# Designing a minibinder for a Bacillaceae post-transcriptional regulator

The target is a post-transcriptional regulator from Bacillaceae.

Target sequence: MKKNHHPYQRFYHRLTPALVSKVEEFRLLGYESVQLDSLWNYFIKKKWKNAQQDVRIYQLVSDIIALKPGDFMNYATVEAYRSSPLLTDQNREEIQYLFHPQKER

Starting binder: GLREGVKAALKLVAELLAKIKGDSPAAREVREAVAKYTDSVENEDLSNKELKELIKKIIDALLKIARFPGIDPEEIGEILLELIDLLEAPN

A model of the two together, with the target as the first chain:
Amino acid sequence: MKKNHHPYQRFYHRLTPALVSKVEEFRLLGYESVQLDSLWNYFIKKKWKNAQQDVRIYQLVSDIIALKPGDFMNYATVEAYRSSPLLTDQNREEIQYLFHPQKER
Amino acid sequence: GLREGVKAALKLVAELLAKIKGDSPAAREVREAVAKYTDSVENEDLSNKELKELIKKIIDALLKIARFPGIDPEEIGEILLELIDLLEAPN
């Protein structure tokens, strides 16, 4: 089975300090359930969906620094609904746990 | 060497810091941190190991500066990558 990898995955290690800092920033602003992997998925699946071959890493850092909580939370909420084929009204509280630091991550 | 690279990066961080206006607790925290790190690199005989630990602290300060209005994210990105290159450099 063939796995698809995003072209910018090779930058993940070097981008980690910026991603961690953004998670900390969001938590300081009251978004306590934000997780590093969810933030990374926002970038590779939405912001950088159309990866450029000649990208420079500082441009990626700039995108991470500029991210606003509203844009990320809108994406995370919609993605949680789309990713759950068993999504029901009962599952809505579990999705809301994205705002809670004790969820896995 | 590594010390001279750290000094150059700190100068760029200090230039960004000078663009922050006001006297908020967050601004004071970052100004104090950068002043402390600058003093350490200028006045202490730091090993390469100690310099790399200092680079990590400088990165943390830089990313806090990035949260202030009026700071260009691309300048933050350029300085961050320079610091990471220094951190990853062989001894």

Nothing here has been measured at the bench: all structures and effects on binding are computed predictions.

## Binder helix 4 along the target surface

What does Leu81Val/Glu82Thr do to the starting binder? In helix 4, Leu81 rests against target Ile57 and Tyr58, while Glu82 has no lasting contact with the target.

Prediction: The variant ranks far higher and becomes the current lead. Val81 keeps both partners, although binder Glu74 loses contact with target Tyr58. A shorter hydrophobic side chain may fit better here, but its effect cannot be separated from that of Thr82, which also stays off the target.

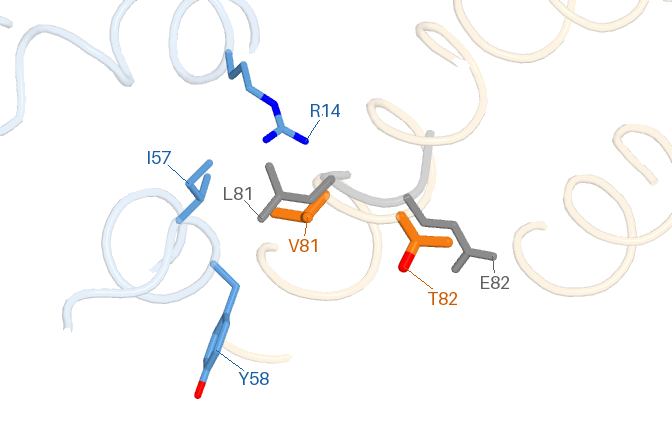
Leu81Val/Glu82Thr, with old side chains in gray, new ones in orange, and target Arg14, Ile57 and Tyr58 in blue. Each close-up shows one of several predicted models, with close polar atoms joined by dashes; only those that persist from model to model count as bonds in the text.

How does Ile76Val/Glu88Asp compare? Both changes shorten helix 4 side chains: Ile76 lies against target Ile65, and Glu88 forms a salt bridge with target Arg14.

Prediction: The pair is expected to hurt, so the current lead stays. Val76 still meets target Ile65, but Asp88 has no steady partner. The lost salt bridge is the visible difference, though the contacts do not establish it as the cause.

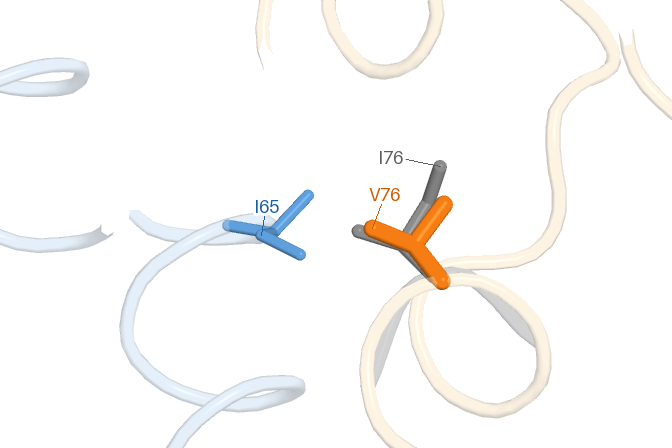
Ile76Val beside target Ile65.

What follows from Glu78Lys/Val81Ala? Binder Glu78 touches target Tyr58, and Val81, a turn further along helix 4, touches target Ile57 and Tyr58.

Prediction: The calculation favors this variant, and both changes carry forward. Lys78 and Ala81 each contact target Tyr58. Binder Asp85 loses its salt bridge to target Arg14, while Glu88 gains packing against that arginine. Less bulk at 81 or the charge reversal at 78 could be responsible.

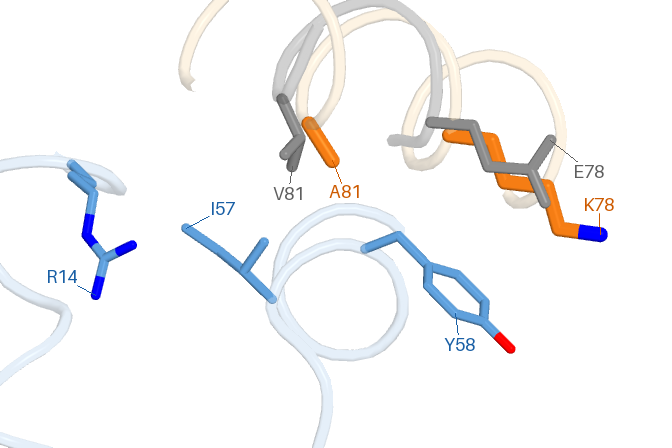
Glu78Lys/Val81Ala with target Arg14, Ile57 and Tyr58.

What happens when Leu80Val/Ala81Leu moves bulk between neighbors? Binder Leu80 sits against target Val61, and Ala81 against target Tyr58.

Prediction: This variant is much less likely to bind, by the model, and is dropped. Val80 no longer holds a target contact, Leu81 meets target Ile57, and the binder shifts position. Plausibly, position 80 needs reach while 81 has limited room.

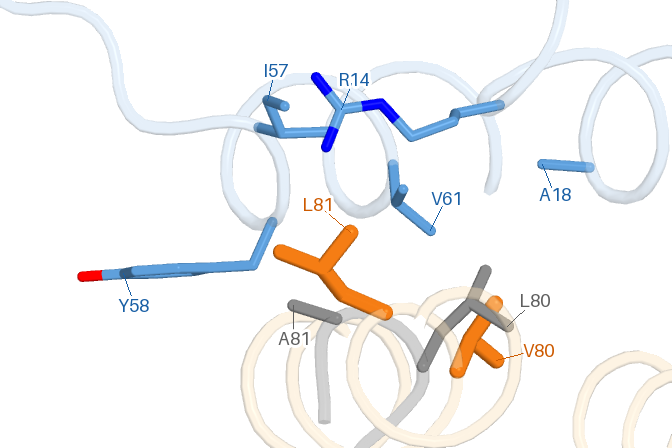
Leu80Val/Ala81Leu with target Ile57, Tyr58 and Val61.

## Binder helices 3 and 4 across the site

How does the binder respond to Arg67Asn/Pro73Val? Arg67, in helix 3, hydrogen-bonds to the backbone and side chain of target Ser21, forms a salt bridge with target Glu24 and leans on target Glu25. Pro73, in helix 4, contacts target Ser62, Ile65 and Ala66.

Prediction: The pair is predicted to be severely damaging and is not kept. The model cannot place the binder reliably, so the new contacts are unknown. Asparagine lacks arginine's length and positive charge, which probably suit this acidic patch, but losing the rigid proline may also matter.

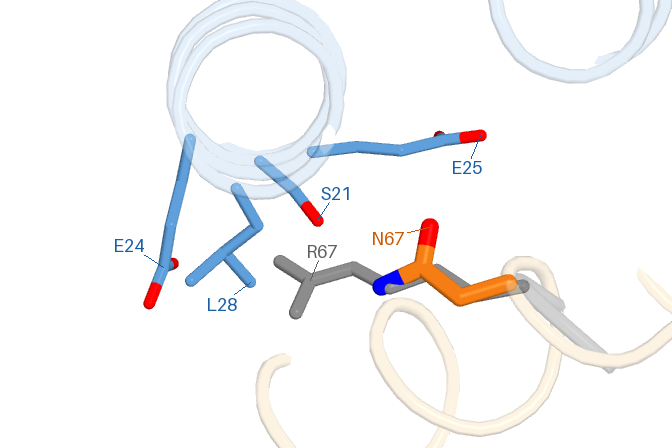
Arg67Asn, overlaid on the current lead's pose, with target Ser21, Glu24, Glu25 and Leu28.

What is the effect of Gly77Lys/Ile84Ala in helix 4? Gly77 only grazes target Tyr58, Val61 and Ser62, while Ile84 lies along target Arg14.

Prediction: The variant ranks far lower, leaving the current lead in place. No dependable bound arrangement emerges. Glycine lets helices approach closely, so a long lysine may crowd the target, although trimming Ile84 could contribute too.

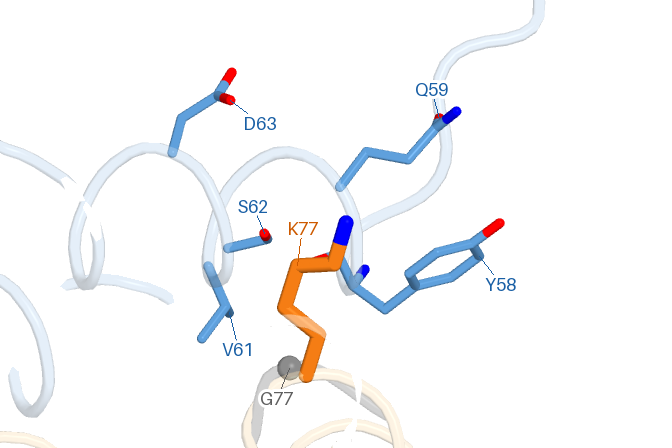
Gly77Lys, overlaid on the current lead's pose, near target Tyr58, Val61 and Ser62.

Where does Ile76Ala/Leu80Tyr rank? Both binder residues make hydrophobic contacts, Ile76 with target Ile65 and Leu80 with target Val61.

Prediction: It ranks higher and becomes the current lead. Tyr80 retains target Val61, adds packing against target Pro17 and Ala18, and hydrogen-bonds to the backbone of target Arg14 and Ala18. Ala76 only brushes target Ile65, which binder Leu63 now contacts. Tyrosine's ring and hydroxyl seem well suited to spanning two target helices, though neither change is tested alone.

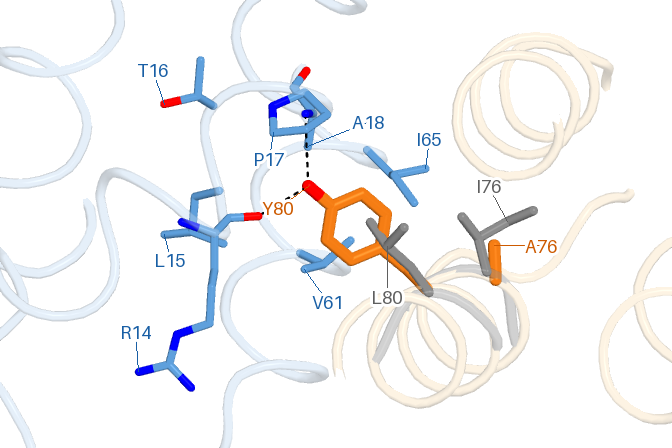
Ile76Ala/Leu80Tyr among target Arg14, Pro17, Ala18, Val61 and Ile65.

What comes of Arg67Asp/Gly77Ile? Binder Arg67 engages target Ser21, Glu24 and Glu25, and Gly77 lightly touches target Tyr58, Val61, Ser62 and Ile65.

Prediction: The calculation strongly disfavors the pair, and it is set aside. With no trustworthy placement of the binder, the reasons are inferred from chemistry. Aspartate would put negative charge beside two target glutamates, and branched isoleucine may overfill the space at 77.

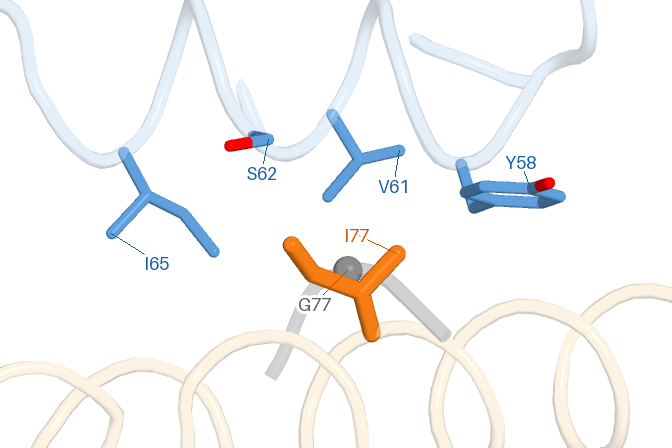
Gly77Ile with target Tyr58, Val61, Ser62 and Ile65.

How does Arg67Tyr/Tyr80Asp fare? Binder Arg67 has the same polar partners, while Tyr80 bonds to the target backbone at Arg14 and Ala18 and nestles against target Pro17, Ala18 and Val61.

Prediction: Binding is far less likely, by the model, and the current lead stands. The complex is too uncertain to read contacts from. Tyrosine at 67 cannot form a salt bridge, and aspartate at 80 brings a short, charged group to a largely nonpolar surface. Either could account for the loss.

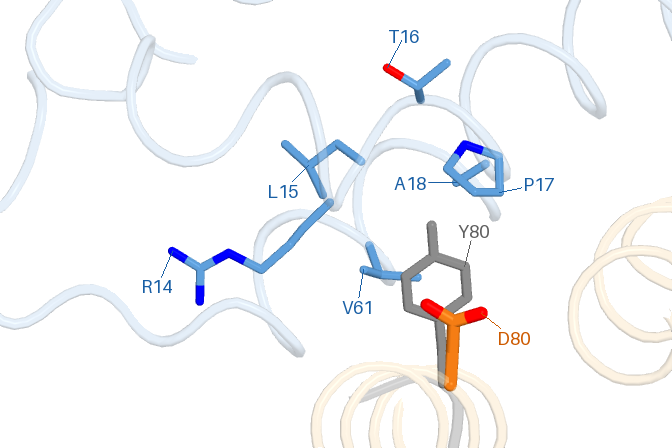
Tyr80Asp, overlaid on the current lead's pose, with target Arg14, Pro17, Ala18 and Val61.

## Around target Tyr58 and Ser62

What does Glu74Asp/Ala81Thr do? Both helix 4 residues touch target Tyr58, and the backbone of Glu74 hydrogen-bonds to target Ser62.

Prediction: The variant ranks about level with the current lead and is not adopted. Asp74 keeps those contacts and adds a hydrogen bond to target Ser62, while Thr81 meets target Ile57 instead of Tyr58. The added bond may merely replace one to water.

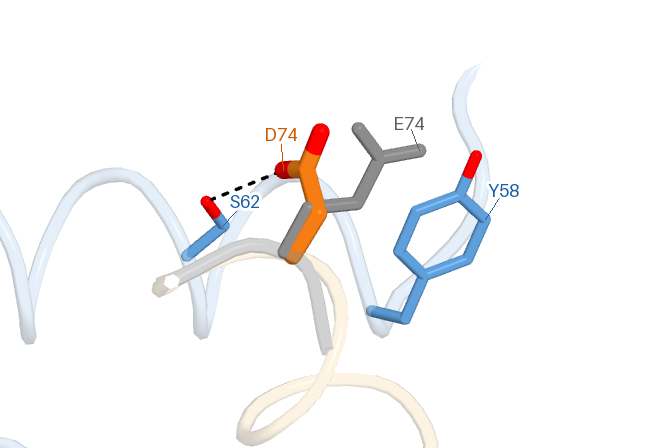
Glu74Asp beside target Tyr58 and Ser62.

What about Arg31Lys/Gly77Ala? Arg31, in binder helix 2, has no regular target partner, and Gly77 skims target Tyr58, Val61, Ser62 and Ile65.

Prediction: Both changes are predicted to be tolerated, without displacing the current lead. Lys31 stays off the target. Ala77 settles against target Tyr58, Val61 and Ser62, while binder Pro73 loses contact with that serine. A methyl group apparently fits, perhaps trading one contact for another.

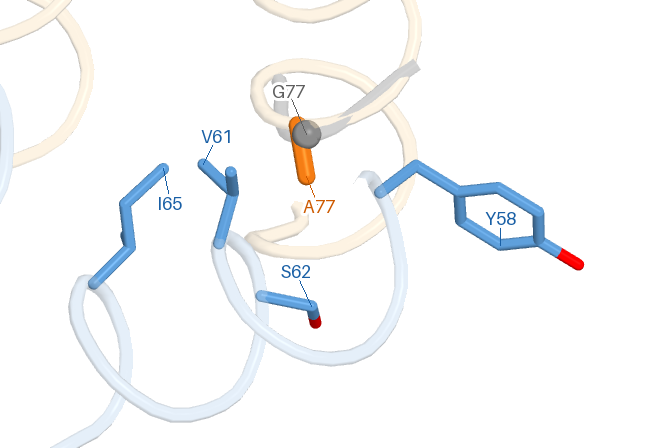
Gly77Ala facing target Tyr58, Val61, Ser62 and Ile65.

How do the branched side chains of Glu74Thr/Ala81Val compare? Binder Glu74 and Ala81 both lie against target Tyr58, with the Glu74 backbone bonded to target Ser62.

Prediction: The calculation has no clear preference, so the current lead remains. Thr74 preserves these contacts and adds a hydrogen bond to target Ser62, and Val81 reaches target Ile57 as well as Tyr58. Position 81 seems to accept several small residues, so the earlier gain from Glu78Lys/Val81Ala need not come from alanine.

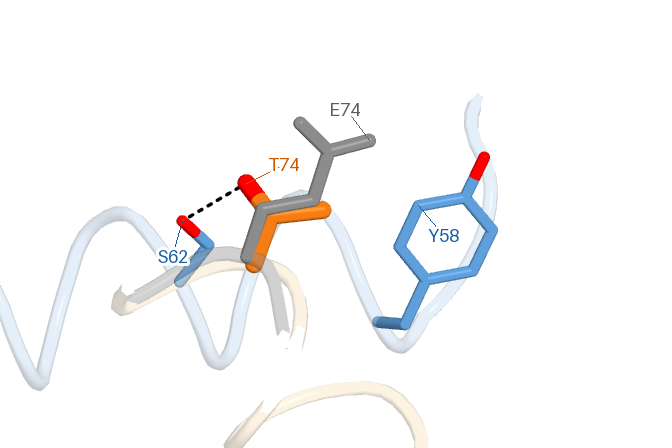
Glu74Thr with target Tyr58 and Ser62.

What happens when Gly77Ser/Ile84Tyr adds hydroxyl groups to helix 4? Gly77 makes glancing contact around target Val61, and Ile84 rests on target Arg14.

Prediction: The pair is expected neither to help nor to hurt, and is not kept. Ser77 fits against target Tyr58, Val61 and Ser62 and hydrogen-bonds to the Tyr58 backbone. Tyr84 hydrogen-bonds to target His13 and contacts target Arg14 and Pro17, while binder Pro73 loses target Ser62. The contacts do not explain why this richer network brings no gain.

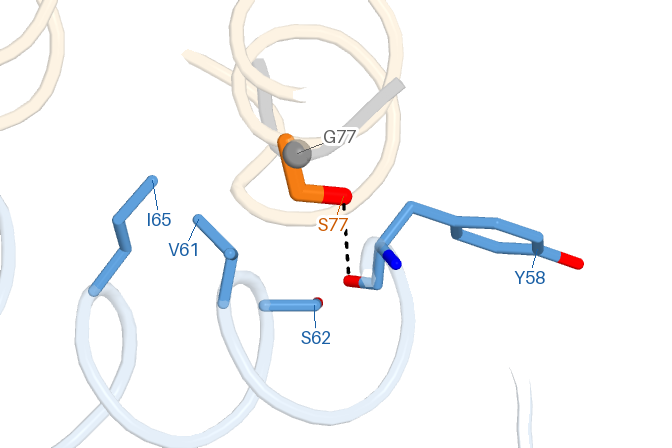
Gly77Ser near target Tyr58, Val61, Ser62 and Ile65.

Where does Pro73Lys/Gly77Ala land? Binder Pro73 sits against target Ser62, Ile65 and Ala66, and Gly77 faintly touches the same target helix.

Prediction: It is about as likely to bind, by the model, and the current lead is unchanged. Lys73 retains target Ile65 and Ala66, and Ala77 meets target Tyr58, Val61 and Ser62. Binder Glu74 loses its backbone bond to that serine. Neither this bond nor the proline appears essential, perhaps because lysine's hydrocarbon stem can supply similar packing.

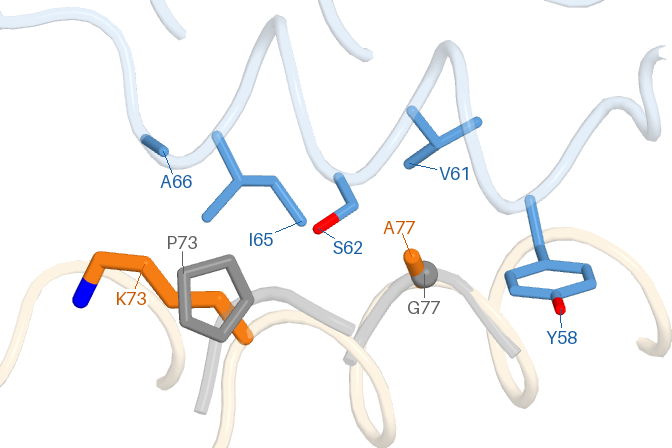
Pro73Lys/Gly77Ala along target Tyr58, Val61, Ser62, Ile65 and Ala66.

## The interface edges and the scaffold behind them

What is the effect of Gly5Lys/Lys56Ala? Neither Gly5, in binder helix 1, nor Lys56, in helix 3, makes a persistent target contact.

Prediction: The ranking hardly moves, and neither change carries forward. Both new residues remain off the target. Binder Glu88 loses its salt bridge with target Arg14, suggesting that this design can do without it.

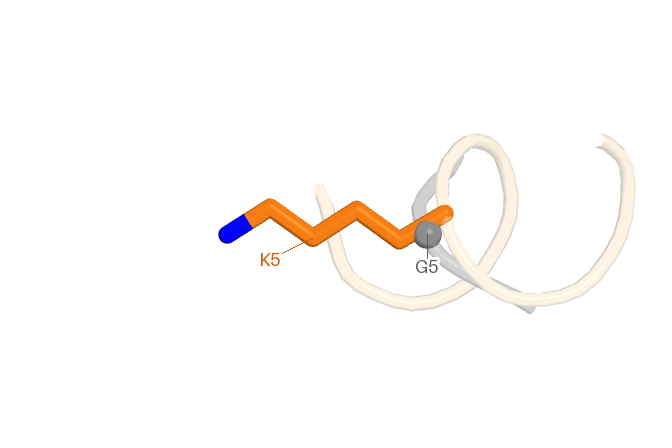
Gly5Lys, with no target residue near enough to be drawn.

How does Lys78Thr/Glu88Asn fare? It removes two charges from helix 4, where Lys78 touches target Tyr58 and Glu88 both lies against target Arg14 and pairs with its charge.

Prediction: The changes are predicted to be neutral, so the current lead stays. Thr78 still contacts target Tyr58, while Asn88 only brushes target Arg14. Neither charge seems necessary, which makes the lost salt bridge a doubtful explanation for Ile76Val/Glu88Asp.

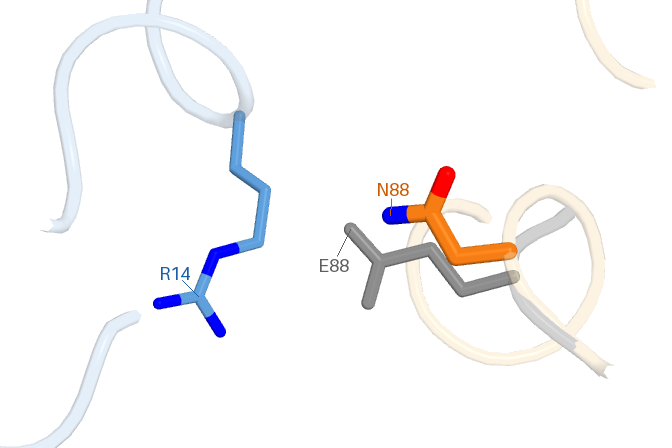
Glu88Asn beside target Arg14.

What follows from Leu12Pro/Pro90Asp? Leu12 is in binder helix 1 and Pro90 in a loop, and neither steadily touches the target.

Prediction: The variant ranks about the same and is not taken up. Neither position gains a target contact. Proline usually destabilizes the middle of a helix, so this result is weak assurance that the fold would be unharmed.

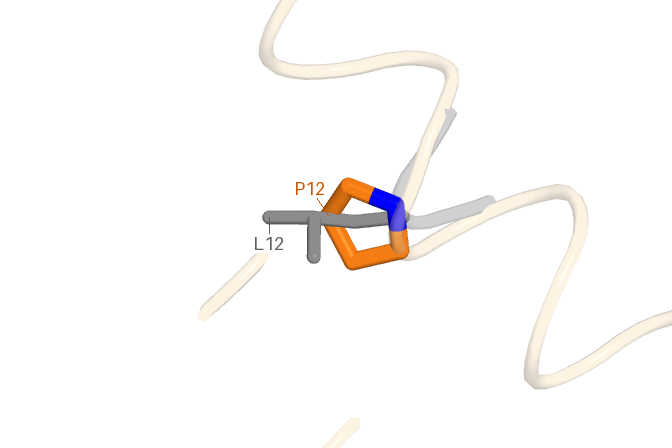
Leu12Pro, with no target residue within drawing distance.

What does Pro73Lys/Glu74Thr do? Binder Pro73 contacts target Ser62, Ile65 and Ala66, while Glu74 touches target Tyr58 and bonds through its backbone to target Ser62.

Prediction: The calculation neither favors nor disfavors it, and the current lead holds. Lys73 keeps target Ile65 and Ala66, and Thr74 keeps target Tyr58, but both lose the serine. Binder Arg67 switches its salt bridge from target Glu24 to Glu25, suggesting that either glutamate can serve.

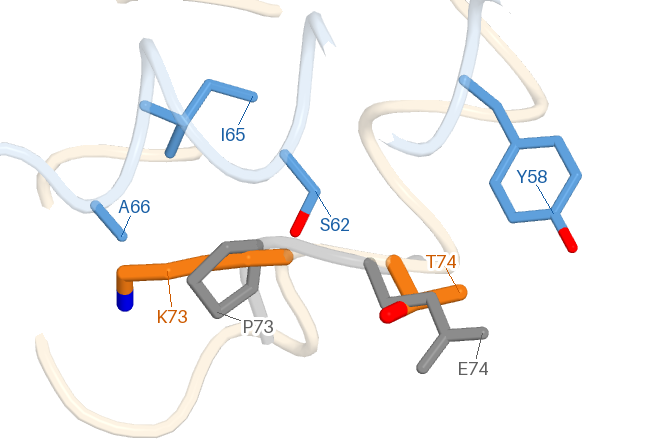
Pro73Lys/Glu74Thr with target Tyr58, Ser62, Ile65 and Ala66.

## The whole interface

The best design overall emerges from the Ile76Ala/Leu80Tyr variant. It differs from the start by Ile76Ala/Glu78Lys/Leu80Tyr/Leu81Ala/Glu82Thr, ranks far higher and has a confidently predicted interface.

Final binder: GLREGVKAALKLVAELLAKIKGDSPAAREVREAVAKYTDSVENEDLSNKELKELIKKIIDALLKIARFPGIDPEEAGKIYATLIDLLEAPN

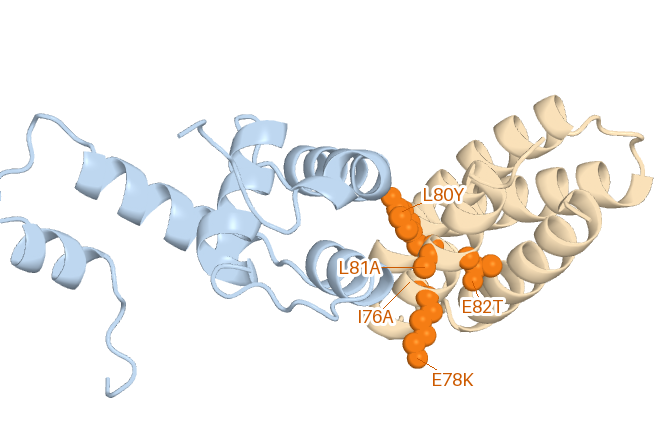
The final complex, with the target in pale blue, the binder in pale orange and side chains that differ from the start as orange spheres.

The predictions favor a long, positive side chain at binder position 67, where arginine meets target Ser21, Glu24 and Glu25. At 80 they favor tyrosine, which spans target Pro17, Ala18 and Val61 and bonds to the target backbone. Binder Leu63, Ala66 and Ile84 add nonpolar packing. Because the changes come in pairs, these preferences remain inferences.

Facing target Tyr58, the predictions favor small binder residues: glycine, alanine or serine at 77, and alanine, valine or threonine at 81. Binder positions 73, 74, 78 and 88 accept some substitution, and extra hydrogen bonds from 74, 77 or 84 bring no clear computed benefit. The changes to avoid are those found in the most strongly disfavored variants: replacing Arg67, shortening position 80 to valine or aspartate, and putting a large side chain at 77 or 81. Pro73Val, Ile84Ala and the Ile76Val/Glu88Asp pair also warrant caution, since they appear only in variants that rank lower.